# Shaping a nanobody interface on a Bacteroidota hemoglobin

The target is a hemoglobin from Bacteroidota, possibly one domain of it: MTIQEINIVKRTWKLLRDVDPQLLGDVFYRRLFLTYPSVRPMFREPMTTQYHKFVDMLSLIVSRIDRPEEVMSEIAQLAQRHERYGVKPEHYPVVGETLLWTLEQGLGNQWNNDVKQAWEACYQTLVQAMLEKA

The starting binder is a nanobody (VHH): EVQLLESGGGEVQPGGSLRLSCAASGFIIGLSRMSWYRQAPGKQREWVSVINLWGNTEYAESVKGRFTISRDNAKNTLYLQMSSLRAEDTAVYYCAKTQLLFSGKYVEYWGQGTLVTVKP

A model of the two together, with the target as the first chain:
Amino acid sequence: MTIQEINIVKRTWKLLRDVDPQLLGDVFYRRLFLTYPSVRPMFREPMTTQYHKFVDMLSLIVSRIDRPEEVMSEIAQLAQRHERYGVKPEHYPVVGETLLWTLEQGLGNQWNNDVKQAWEACYQTLVQAMLEKA
Amino acid sequence: EVQLLESGGGEVQPGGSLRLSCAASGFIIGLSRMSWYRQAPGKQREWVSVINLWGNTEYAESVKGRFTISRDNAKNTLYLQMSSLRAEDTAVYYCAKTQLLFSGKYVEYWGQGTLVTVKP
Repeated sequence: MTIQEINIVKRTWKLLRDVDPQLLGDVFYRRLFLTYPSVRPMFREPMTTQYHKFVDMLSLIVSRIDRPEEVMSEIAQLAQRHERYGVKPEHYPVVGETLLWTLEQGLGNQWNNDVKQAWEACYQTLVQAMLEKA
Repeated sequence: EVQLLESGGGEVQPGGSLRLSCAASGFIIGLSRMSWYRQAPGKQREWVSVINLWGNTEYAESVKGRFTISRDNAKNTLYLQMSSLRAEDTAVYYCAKTQLLFSGKYVEYWGQGTLVTVKP
């Protein structure tokens, strides 16, 4: 992940958080369950709790992505939850596709190839960390 | 722009030590899977060592116990401490940014290389 990509992710995430952060979680989970209904049983908590956790986790990762020591403890907790829920490596592409789709909807005309590539790199960094935690 | 610049190569006697450095720019080394490779004359480039995002390390069997990979996140620099050097360690050593994808592992960026020569 390049420094330019980090800056793009931080800037565009701030735009989404300033509009309506709770809507982003709702749109993400509705798209995920519509497109990939087989993952629904892995989410055991009430949906309003899931929206808050999704938004808060993204905010923590994005705010810390340039500080490896600070972000890696948050990623470790995420990886442990995914292991407990039975999340497998093949689920990460599905989540990534849904995340990128959600960001595109929220950013509208601010979405372009540079923004897409930056968020792909961010998600790949997260996935690489989670895959190697085991 | 991503750059990887190795230094610290040179000539050494058998049993000697060298420390290689790789200065990285354009990305954050502490959020990257970083590797060392080497290429002896007339041979294919071979993997030597890796450090992952968690700081976990692995080594090729031929260097285990003699080489230590490390990084300094504040300096954005990767290191390879080489000890008990042997003639067969003579090679050009390359710093690499590697990636673990769902389809496997691959090298994303290569450094220019630094020559290590262990005299007979």

Numbering runs sequentially along each chain, with no antibody scheme. All structures and binding effects here are computed predictions and should not be taken as experimental results.

The site is mostly helical. The binder's CDR1 lies against target I3, I6, I65, D66 and P68, while CDR2 meets target M72, I75, A76 and the stretch from Q128 to K133. CDR3 reaches a surface that includes target V127 and L131. Each mutant is compared with its parent, the best design up to that point.

## CDR3 near target V127

The L101I mutant, set against the starting design, is predicted to be an equivalent binder. Leucine only grazes target Q124, whereas isoleucine rests against target V127. This exchange brings no clear benefit, so L101 stays.

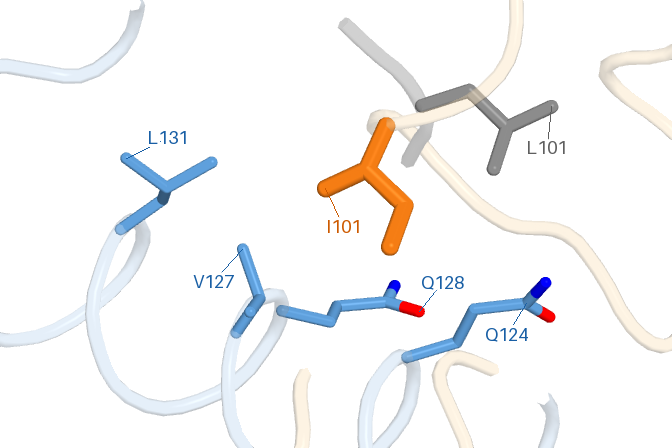
Binder L101I, with the old side chain gray, the new one orange, and target Q124, V127, Q128 and L131 blue. Only one of the repeated predictions is pictured each time, with dashes for its possible hydrogen bonds; the description keeps to bonds found in a majority of the models.

## CDR1 and its neighbors on the target

L31I is predicted to enhance affinity over the parent. Both isomers contact target I65 and P68, so the contacts alone do not explain the gain. Isoleucine branches closer to the backbone and may fit this nonpolar patch more snugly. The mutation is carried forward.

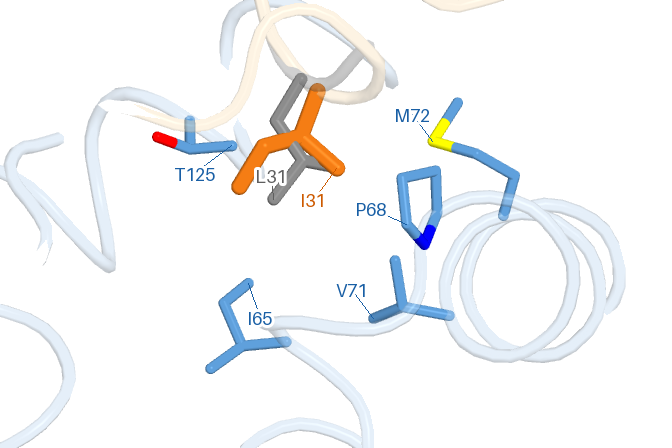
Binder L31I beside target I65, P68, V71, M72 and T125.

The I28K mutant is modelled as a much weaker binder than the parent. Isoleucine sits among target I3, I6, D66 and P68, but with lysine no reliable binding pose emerges. A charge is probably costly in these largely nonpolar surroundings, even with the acidic D66 nearby. The mutation is dropped.

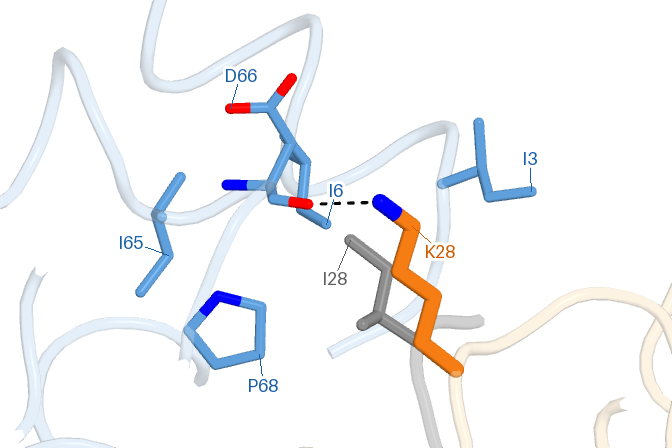
Binder I28K among target I3, I6, I65, D66 and P68.

Set against the parent, the R33Y mutant is expected to bind far more weakly. Arginine lies against target Q128 and forms a salt bridge with target E132. The mutant cannot be placed with confidence, plausibly because neutral tyrosine cannot supply that charge pairing. R33 is retained.

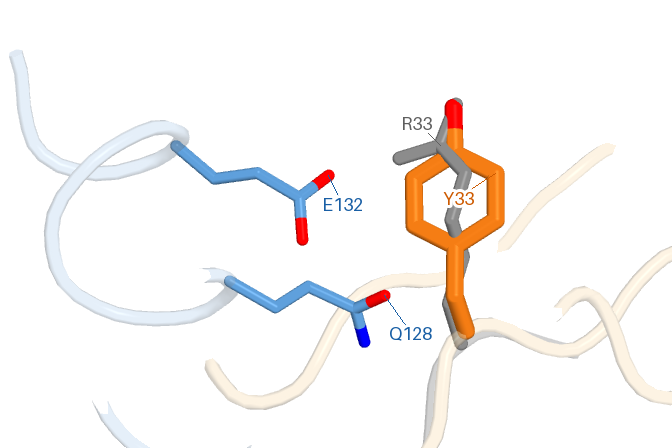
Binder R33Y laid onto the parent's pose, near target Q128 and E132.

F27A is predicted to reduce affinity relative to the parent. Either residue only brushes target M1, T2 and I3, and binder V2 even gains a contact with target T2. The contacts leave the loss unexplained, although the ring may support the shape of CDR1. The parent keeps F27.

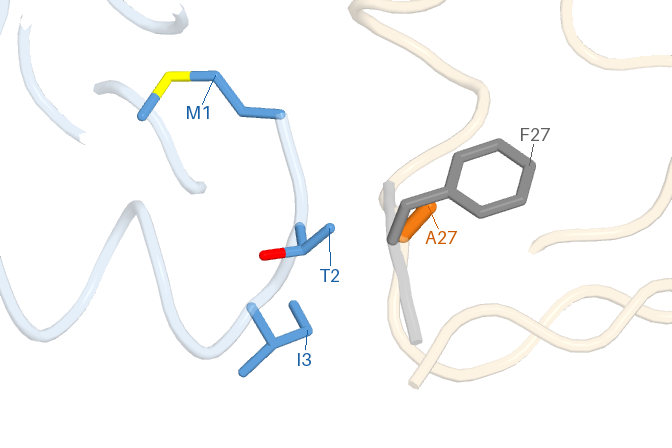
Binder F27A next to target M1, T2 and I3.

## CDR2 between target M72 and A129

The L53M mutant is computed to be a stronger binder than the parent. Both side chains touch target M72 and A129, but methionine exchanges target Q128 for T125. Elsewhere, binder F102 loses its contact with target P89. A flexible, unbranched chain may settle more easily between these helices, and this mutant becomes the parent.

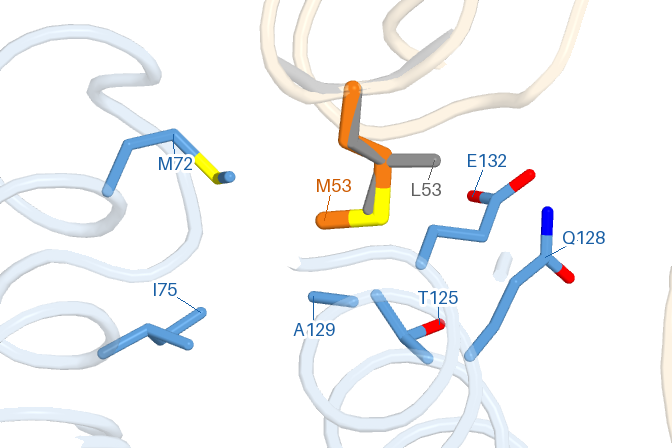
Binder L53M with target M72, T125, Q128 and A129.

The W54I mutant, set against this new parent, is a far weaker binder in the prediction. Tryptophan spans target M72, I75, A76, A129, E132 and K133 and hydrogen-bonds to the backbone of A129. The mutant has no dependable pose, probably because isoleucine offers neither the broad ring nor its hydrogen-bond donor. W54 stays.

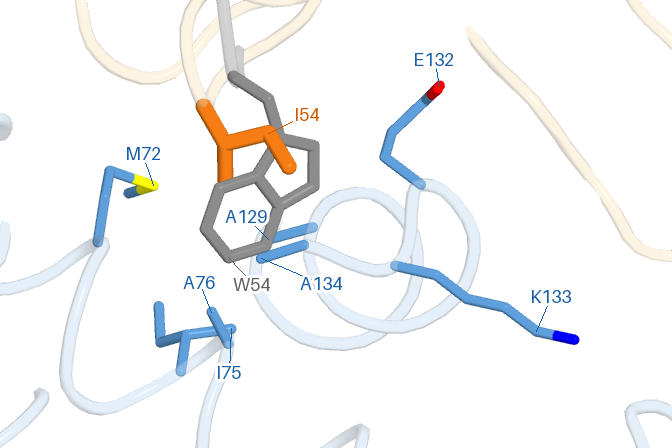
Binder W54I among target M72, I75, A76, A129, E132 and K133.

M53Y is predicted to reduce affinity sharply compared with the parent. Methionine fits against target M72, T125 and A129, while the placement of the tyrosine mutant is uncertain. Since leucine and methionine are both accommodated, a rigid ring with a polar tip may be too bulky here. M53 is kept.

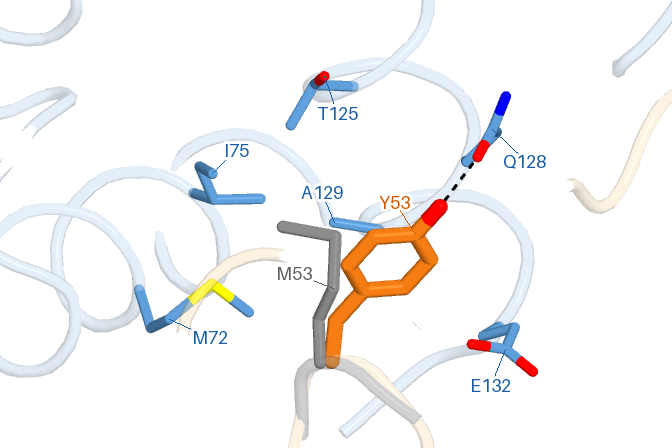
Binder M53Y beside target M72, T125, Q128 and A129.

## CDR1 against target P68

The G30A mutant is expected to be a weaker binder than the parent. Alanine turns glycine's glancing contact with target P68 into a full one, but binder I28 loses P68 and binder L101 loses target Q124. The added methyl group may nudge the binder out of position, so that a local gain costs contacts elsewhere. Glycine remains.

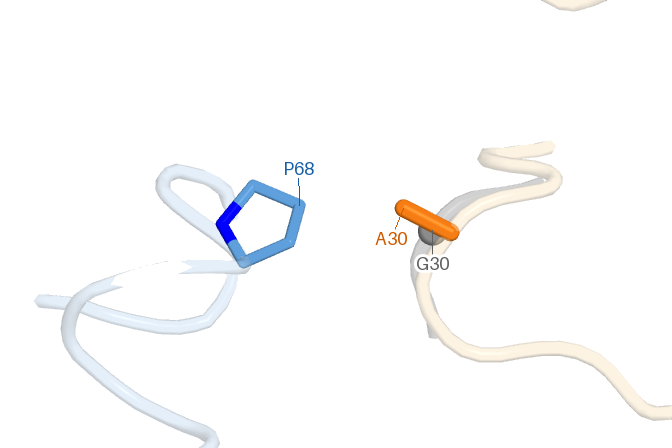
Binder G30A next to target P68.

## CDR2 around target A129 and E132

Against the parent, the W54Q mutant is modelled as a much weaker binder. Glutamine keeps the hydrogen bond to the target's A129 backbone and the contact with K133, but gives up the rest of tryptophan's packing, including M72, I75 and A76. Binder I31 gains target M72. The hydrogen bond appears insufficient without the ring's nonpolar surface, and the mutation is discarded.

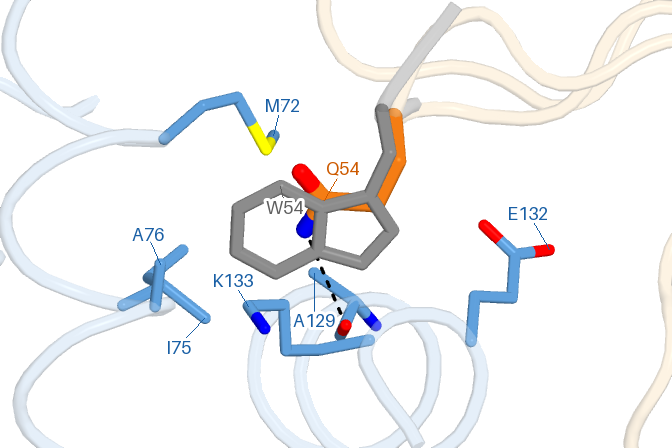
Binder W54Q with target M72, I75, A76, A129 and K133.

N56D is predicted to preserve the parent's affinity. Asparagine has no consistent partner on the target, and aspartate only skims target E132. The position seems too peripheral for the like charges to matter much. The parent is unchanged.

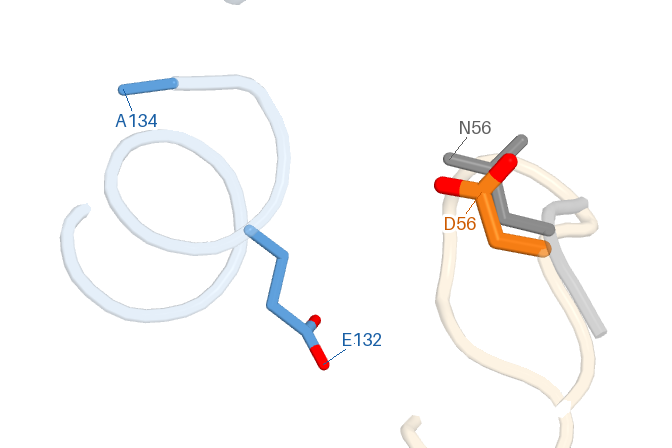
Binder N56D near target E132 and A134.

The W54M mutant is computed to bind far more weakly than the parent. Tryptophan's reach from target M72 to K133 gives way to a complex with no well-defined arrangement. Taken with isoleucine and glutamine, methionine suggests that neither hydrophobicity nor hydrogen bonding alone replaces the large, flat indole. W54 again stays.

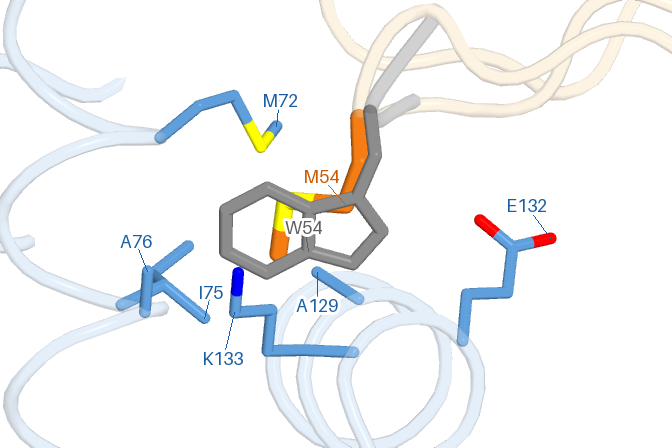
Binder W54M among target M72, I75, A76, A129, E132 and K133.

The N52I mutant, set against the parent, is a much weaker predicted binder. Asparagine lies against target E132, the salt-bridge partner of binder R33, whereas the mutant yields no trustworthy pose. A branched, nonpolar side chain may suit this charged neighbor poorly or distort CDR2. N52 is retained.

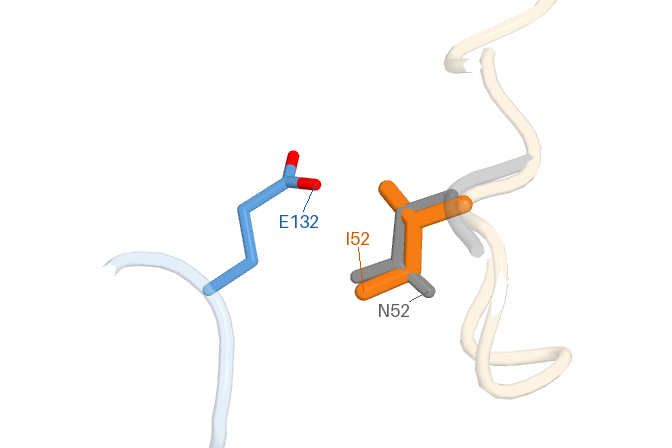
Binder N52I laid onto the parent's pose, beside target E132.

## CDR1 beside target D66

I28L is predicted to enhance affinity compared with the parent. Leucine keeps target D66 and P68 but lets go of I3 and I6. Meanwhile, binder M53 gains target E132, binder F102 regains target P89, and binder L101 loses target Q124. These mixed changes offer no simple explanation, though leucine may let the binder sit better while keeping the nonpolar character that lysine lacks. The mutation is carried forward.

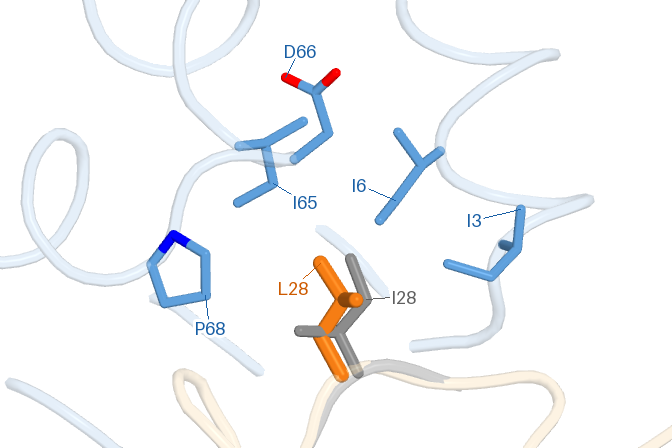
Binder I28L among target I3, I6, I65, D66 and P68.

## The base of CDR3

The E108L mutant is modelled as a stronger binder than the parent. Neither residue makes a lasting contact with the target, so the effect is presumably indirect, perhaps through the conformation of CDR3. Binder T98 gains a backbone hydrogen bond to target Q128, and binder R33 and M53 add packing against target E132 and T125, respectively. Binder N52 loses target E132, and binder F102 loses target P89. This mutant becomes the parent.

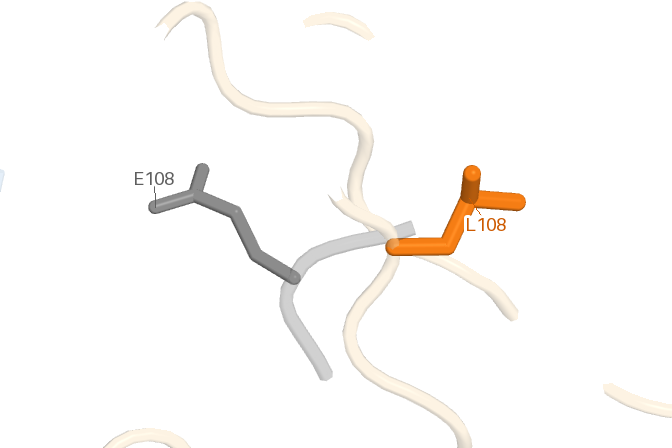
Binder E108L, with no target residue close enough to be drawn.

## CDR1 at the target's N-terminus

Set against the parent, the G26K mutant is expected to bind about equally well. Both residues hydrogen-bond to target I3 backbone to backbone, which probably explains why the side chain can change. Binder L28 gains a contact with target I3, without a clear benefit. G26 stays.

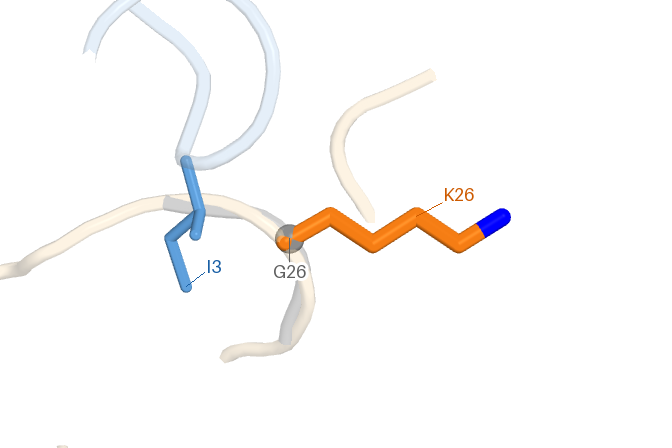
Binder G26K next to target I3.

## The whole interface

The best design overall carries I28L, L31I, L53M and E108L: EVQLLESGGGEVQPGGSLRLSCAASGFLIGISRMSWYRQAPGKQREWVSVINMWGNTEYAESVKGRFTISRDNAKNTLYLQMSSLRAEDTAVYYCAKTQLLFSGKYVLYWGQGTLVTVKP

It is predicted to bind far more strongly than the starting nanobody, and its interface is modelled with confidence.

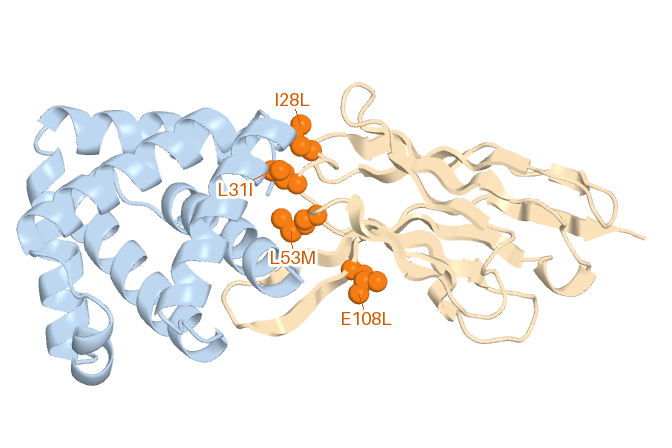
The whole final complex, with the target pale blue, the binder pale orange, and the side chains from I28L, L31I, L53M and E108L as orange spheres.

The predictions favor tryptophan at binder position 54, covering target M72, I75 and A76 while bonding to the A129 backbone. Beside it they favor a flexible methionine at 53, a small polar asparagine at 52, and arginine at 33 to pair with target E132. The patch around target P68 suits aliphatic side chains of particular shapes, leucine at binder position 28 and isoleucine at 31.

Backbone hydrogen bonds link binder G26 to target I3, binder T98 and L100 to target Q128, and binder L101 to target Q124. Binder F102 lies against a surface that includes target G96, L100 and Y123, and binder framework residue N73 hydrogen-bonds to target E69, although neither binder position is tested by mutation. At the margins, the predictions favor binder F27, G30 and L108, which touch the target little or not at all.

They argue against lysine at 28, tyrosine at 33 or 53, isoleucine at 52, added bulk at 30, loss of the ring at 27, and smaller substitutes for tryptophan at 54.